# Designing a minibinder against the protease Prp

Prp is a ribosomal processing cysteine protease from Bacillota. The site in question is a largely helical surface that mixes hydrophobic side chains with polar ones, and the 78-residue minibinder meets it mainly through helices 1 and 3.

Target sequence: MVSILIKRDLSGLLCGFTCSGHADYSDKGFDIVCSGISALTQTTLLALNQLVDLELQVEAEPKTGFLDCKWSPDDPLKQAQADLLVGAMRLGLSEIQKLYPKNLKLLEVEV

Starting binder: QDVEILRIIFANAKFALDNIDFEDDDDFKEVKKELEEAQKLLNKEDISEEDAKEILKLLQQALTKMIKLGFKQKEKSQ

This is the structural model for those sequences.
């Protein structure tokens, strides 16, 4: 199972997300569910970095399927753009969860 | 099914390619080719299991290159 944690600070501002675990849909090497989750999280990370120009703190451990992405909210326009991009990621992850409900867990947490 | 998730992966890769201003180097040219070939396979009426594996391979390669390019060009601007 992959766990996706979408993180908000105490003010309710989106400040990061964490991906951990393996989908366990298929044997390693051709896990299409893991690949779909990775595509959504990686393209969102790329868009936050390149389109919003957020200063991201990124930690990744591919062997364990770990990805942590975080930032400090400082510009209301950039924050609104980040909310939209992560919102699109959540919609895509929800579609994967509907198709493969035993392989993906999607949560929102306060940090 | 599995084709549905391949279309999700393609849509995300295509979004990144179309909306991010990547430097035009060898990796970027390969990304364009990989997405063009993946689209071609996804447009087939009958997508075989072998086609699905090739599509996934192409999309993973393209995404990996785009991540590399994006972070590389941001480091240069700092």
């Amino acid at each position: 199972m992959v766990s996706i944690l979408i993180k908000r600070d105490l003010s309710g501002l989106l400040c990061g997300f964490t991906c951990s675990g393996h989908a366990d849909y298929s044997d390693k090497g051709f896990d299409i569910v893991c690949s779909g989750i990775s595509a959504l999280t990686q393209t969102t990370l790329l868009a936050l970095n390149q389109l919003v120009d957020l200063e991201l703190q990124v930690e990744a451990e591919p062997k364990t399927g770990f990805l942590d992405c975080k930032w400090s909210p400082d510009d209301p326009l950039k924050q609104a753009q980040a909310d939209l991009l992560v919102g699109a990621m959540r919609l895509g992850l929800s579609e994967i969860q509907k198709l493969y409900p035993k392989n993906l867990k999607l949560l929102e947490v306060e940090v | 099914q599995d084709v549905e998730i391949l279309r999700i992966i393609f849509a995300n890769a295509k979004f990144a390619l179309d909306n991010i201003d990547f430097e035009d180097d060898d990796d970027f040219k390969e990304v364009k080719k990989e997405l063009e070939e993946a689209q071609k396979l996804l447009n087939k009426e009958d997508i075989s299991e072998e086609d699905a594996k090739e599509i996934l391979k192409l999309l993973q390669q393209a995404l990996t290159k785009m991540i590399k390019l994006g972070f590389k060009q941001k480091e240069k601007s700092q």

The structures are models, and every effect on binding comes from computation, not experiment. Each step modifies the current lead, the best design up to that point, and is compared with it. Substitutions are always in the binder.

## The surface around target A39 and T43

The first step is L63V in helix 3, where the leucine rests on target A39. The design ranks lower and is dropped. No reliable bound arrangement emerges, so the idea that valine is too short remains an inference.

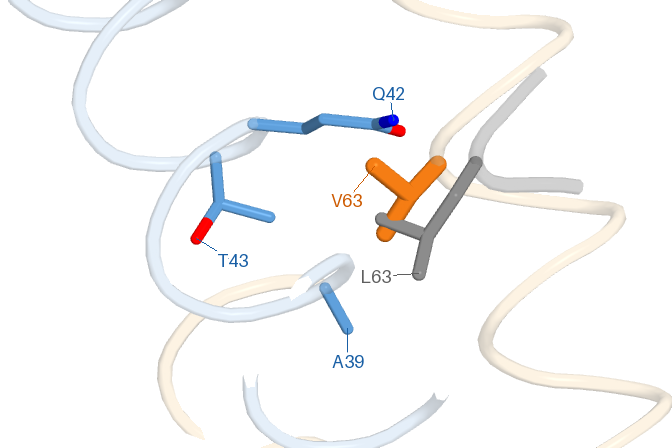
L63V near target A39, Q42 and T43, with the old side chain gray, the new one orange and target residues blue. Throughout, dashed lines are the polar contacts of just the one model drawn; the text follows the consensus of the predictions, so the two can differ.

Next is N12A in helix 1. The asparagine lies against target L40 and T43 and hydrogen bonds to T43. The modelled interaction gets much stronger, making this the current lead. A12 contacts target A39 and T43, while binder I8 picks up target I96 and binder F22 picks up target L46. A small, helix-friendly residue probably lets the helices fit together better, outweighing the lost hydrogen bond.

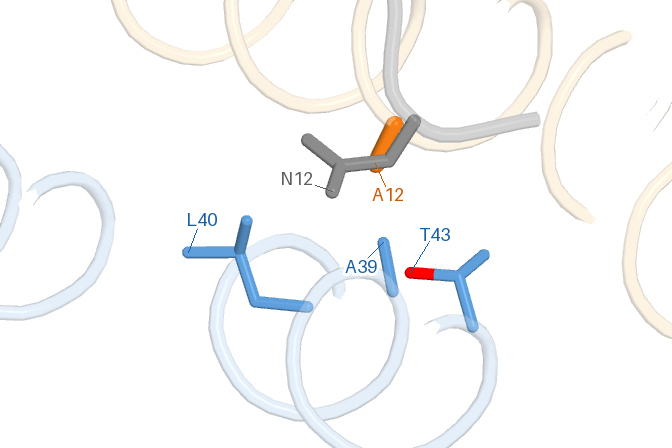
N12A beside target A39, L40 and T43.

One turn along, A16V replaces an alanine that only grazes target T43. This is predicted to improve binding and is carried forward. Valine sits properly against T43, plausibly filling spare room, and binder N19 reaches target L51. The gain comes despite binder F22, F71 and Q73 losing contacts with target L46, L45 and Q50, respectively.

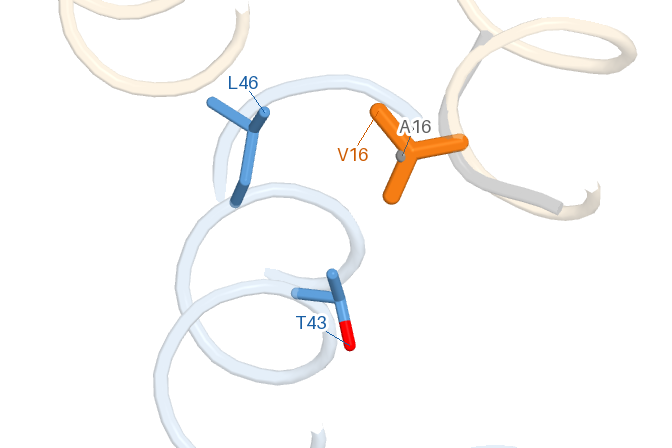
A16V with target T43 and L46.

The next step pairs I9Y with F71W. I9 covers target S35, G36 and A39, while F71 touches target L46 and N49. The pair ranks far worse and is discarded. Y9 loses G36 and W71 loses L46, which binder I67 also leaves. Either larger ring could disturb the fit, and their effects cannot be separated.

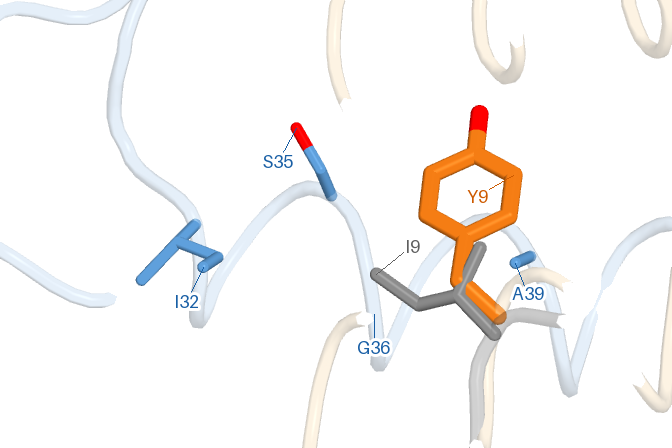
I9Y facing target I32, S35, G36 and A39.

I9V comes with V16A, shortening both the side chain over target S35, G36 and A39 and the one on T43. The result is predicted to be very damaging, with no dependable model of the complex, so the current lead stays. V16A undoes an earlier gain. The size of the drop suggests that I9V hurts too, though it is not tested alone.

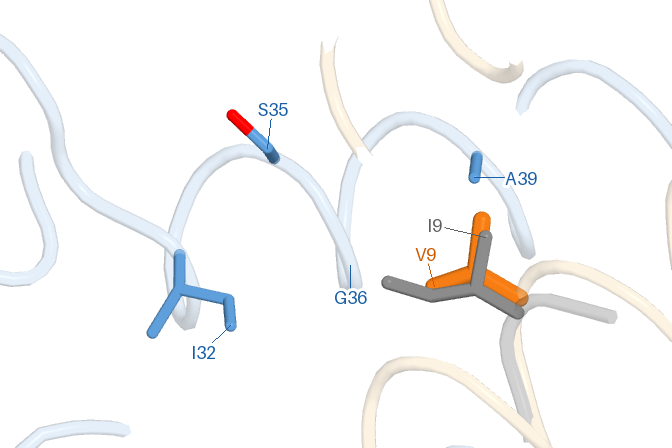
I9V near target I32, S35, G36 and A39.

## Along helix 3 and across to helix 1

K53E reverses the charge of a helix 3 residue that has no persistent target contact in the current lead. The ranking is essentially unchanged, and lysine stays. Glutamate makes no lasting contact either, which probably explains why the charge matters little.

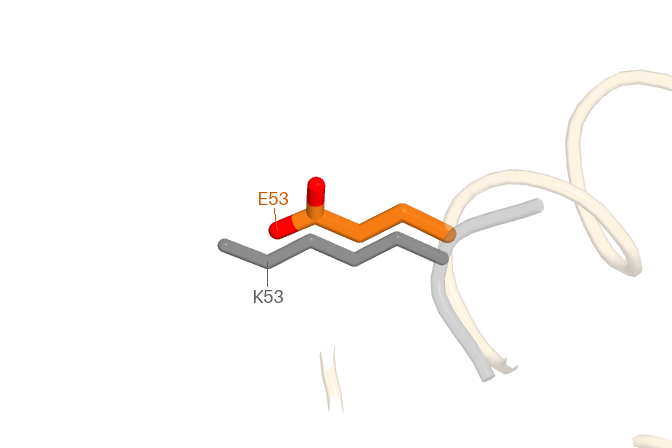
K53E, with no target residue close enough to draw.

I67M changes an isoleucine lying against target Q42 and L46. It is predicted to be tolerated, but is not adopted. Methionine keeps both contacts, so a flexible hydrophobic chain seems to serve as well as a branched one.

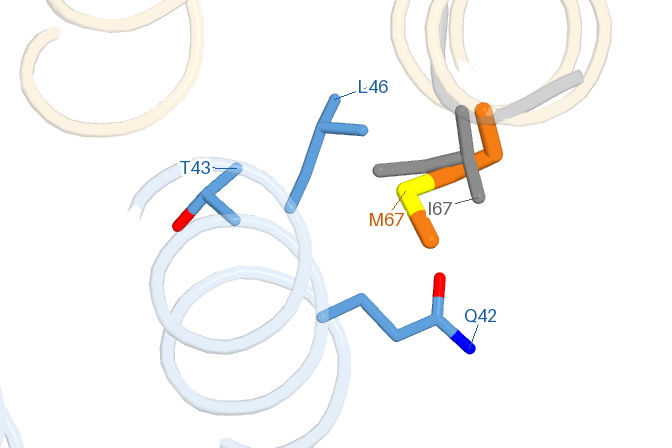
I67M alongside target Q42, T43 and L46.

With A12K, lysine replaces the alanine on target T43. The modelled interaction weakens, and A12 remains. Lysine touches target L40 as well as T43, but a long, charged side chain probably fits poorly between these helices.

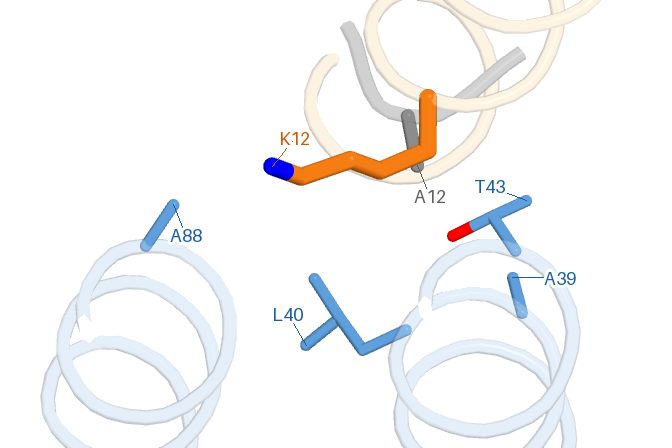
A12K among target A39, L40, T43 and A88.

## The N-terminal edge

D2N and E4P are made together. D2 hydrogen bonds to target Y100 through both side chain and backbone, and E4 touches target L99. The pair is predicted to be neutral and is not kept. N2 loses the backbone bond, retains the other and contacts target F30 and I32, while P4 still touches L99. Proline is often accommodated in a helix's first turn, which may apply here.

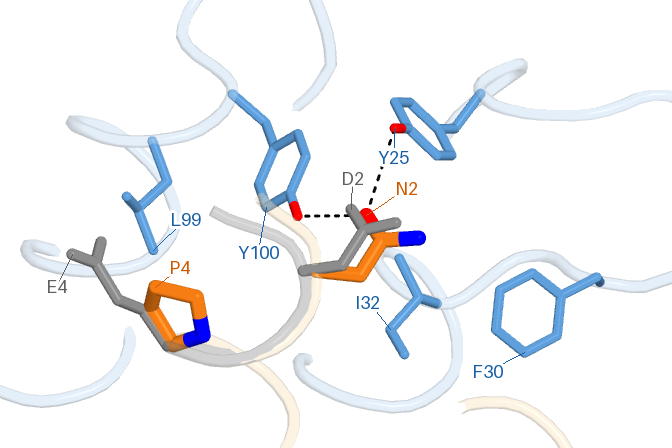
D2N and E4P with target Y25, F30, I32, L99 and Y100.

## The central helix faces

I67V trims the isoleucine on target Q42 and L46. The design ranks about level with the current lead, which stays. Valine only brushes those residues, and binder Q73 regains its hydrogen bond to target Q50. Tight packing at position 67 appears dispensable.

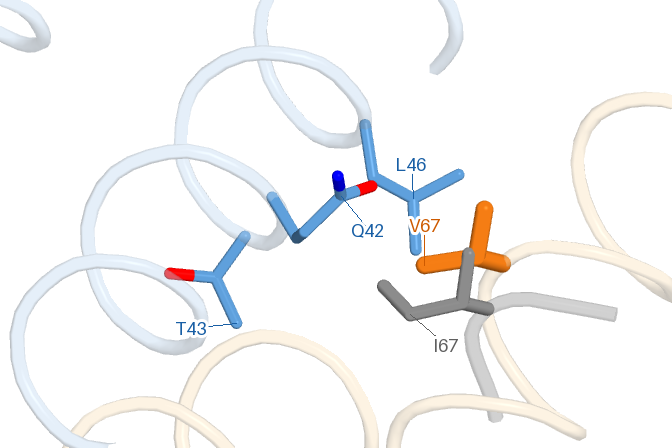
I67V near target Q42, T43 and L46.

L63F puts a ring in place of the leucine on target A39. This is predicted to impair binding severely and is rejected. F63 still touches A39, but binder A12 loses target T43 and binder N19 loses target L51, while binder F15 gains T43. The extra bulk may be shifting helix 1. Given the valine result, leucine looks well matched to this space.

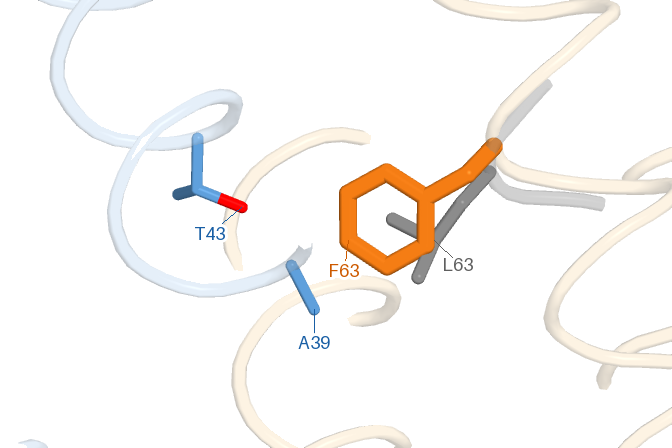
L63F beside target A39 and T43.

The following step combines L6F and L63F, whose leucines contact target I32 and A39, respectively. The modelled interaction gets far weaker, and neither is kept. Both rings retain those partners, but binder F15 loses target L85 and gains T43. Because L63F alone produces a large drop, this says little about L6F.

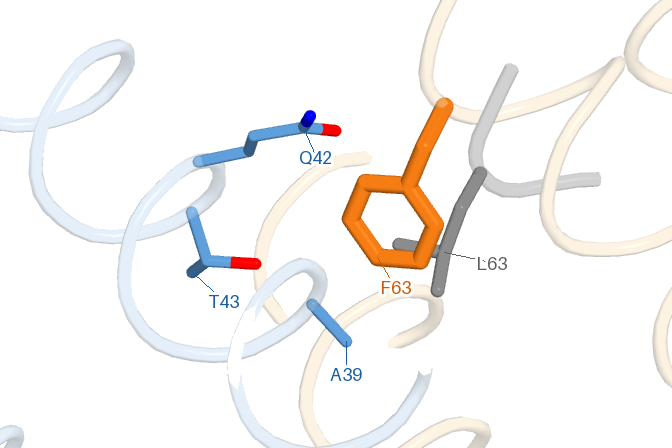
L63F with target A39, Q42 and T43.

A12N swaps the alanine on target T43 for the original asparagine, now with V16 present. It ranks worse, so alanine stays. N12 contacts target L40 and T43 without its earlier hydrogen bond. Both asparagine and lysine reach L40 yet trail alanine, suggesting that a compact fit matters more than extra contact.

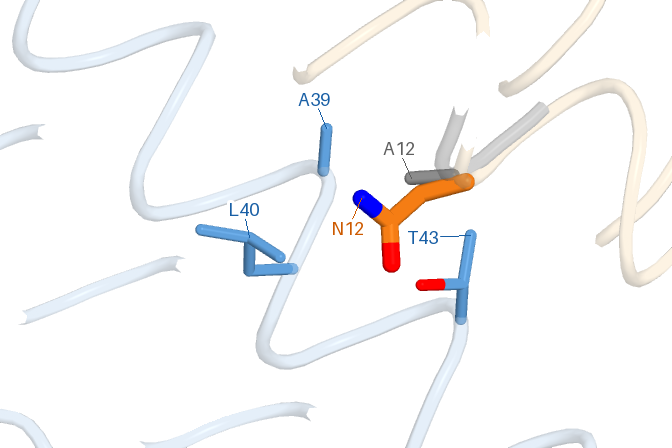
A12N next to target A39, L40 and T43.

## The patch around target L46 and Q50

F71M removes a ring that lies on target L46 and N49. Predicted binding hardly changes, and F71 is retained. Methionine has no consistent target contact, implying that the ring contributes little.

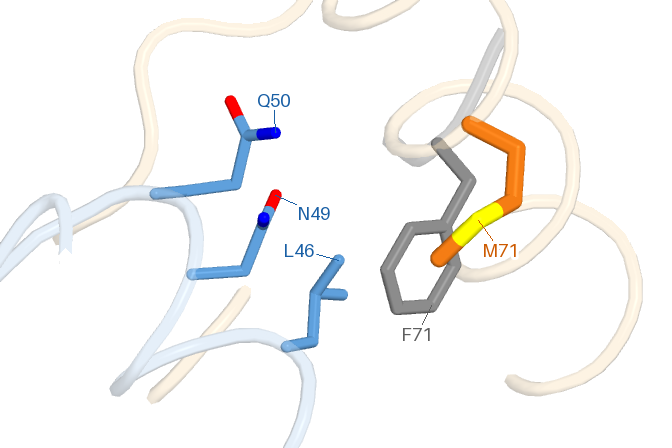
F71M near target L46, N49 and Q50.

I67E introduces an acid where isoleucine meets target Q42 and L46. The design ranks much lower and is set aside. Glutamate loses L46 and scarcely reaches Q42. Since valine also makes little contact without a penalty, the likelier problem is a charge beside a hydrophobic surface.

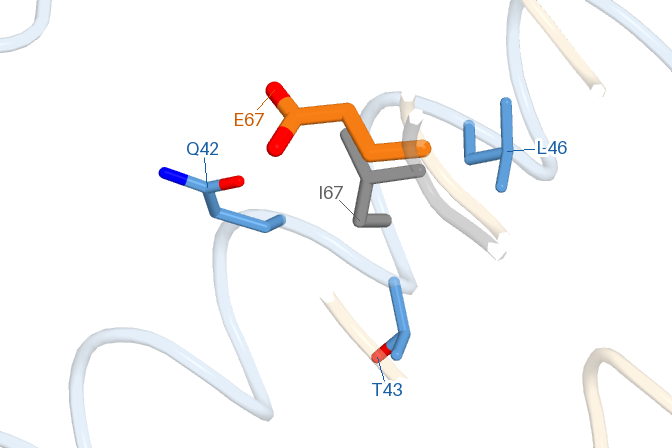
I67E facing target Q42, T43 and L46.

Then A52Q is paired with G70A. A52 has no regular target contact, and G70 makes a backbone hydrogen bond to target Q50. The pair is predicted to be advantageous and becomes the current lead. Q52 still lacks a stable contact, whereas A70 keeps the bond and adds packing on target L46. Binder V16 also gains L46 as I67 loses it, binder I5 reaches target L99, and binder K74 bonds to the backbone of target N49. Alanine's methyl group and greater helix preference offer a plausible explanation, but neither substitution is tested alone.

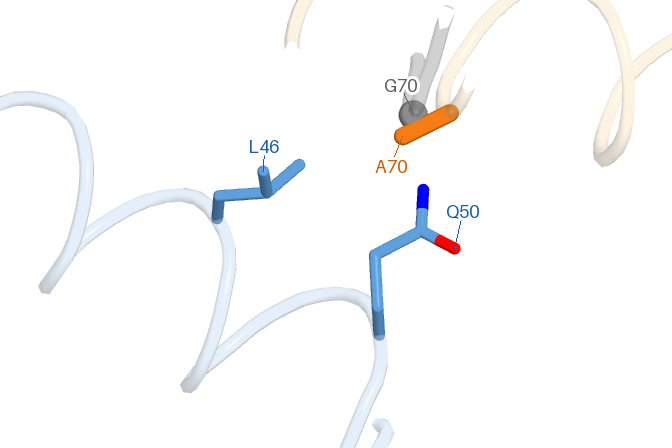
G70A beside target L46 and Q50.

## The whole interface

The best design carries N12A, A16V, A52Q and G70A. It ranks far better than the start, and its interface is predicted with confidence.

Final binder: QDVEILRIIFAAAKFVLDNIDFEDDDDFKEVKKELEEAQKLLNKEDISEEDQKEILKLLQQALTKMIKLAFKQKEKSQ

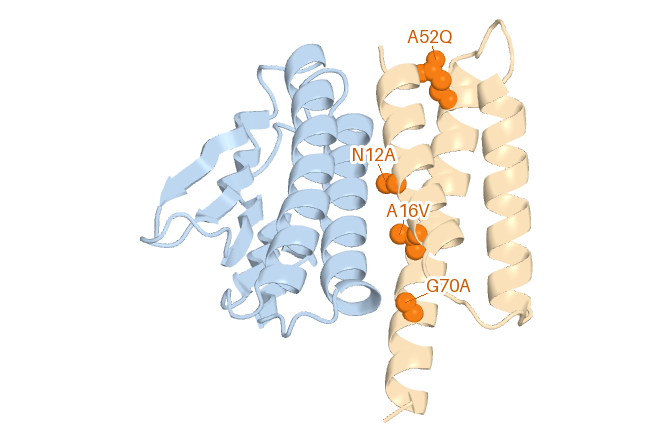
The final complex, with the target pale blue, the binder pale orange and side chains that differ from the start as orange spheres.

The predictions favor a closely fitted, mostly hydrophobic face. On binder helix 1, that means I9 over target S35, G36 and A39, a small A12 on T43, and the slightly larger V16 on T43 and L46. On helix 3, they prefer L63 against target A39 and accept isoleucine, methionine or valine at 67. A70 suits target L46, though its support comes from a paired change. Position 53 tolerates either charge, and 71 does not need a ring.

Other modelled contacts are not tested individually. Binder I5, L6 and L56 cover target I32, I8 meets target L40, and F15, N19 and I20 gather around target L51. Polar links join binder D2 to target Y100, binder Q60 to target S35, and binder K74 to target N49 and D53.

The predictions argue against asparagine or lysine at 12, valine or phenylalanine at 63, and glutamate at 67. The paired changes also suggest caution about resizing I9.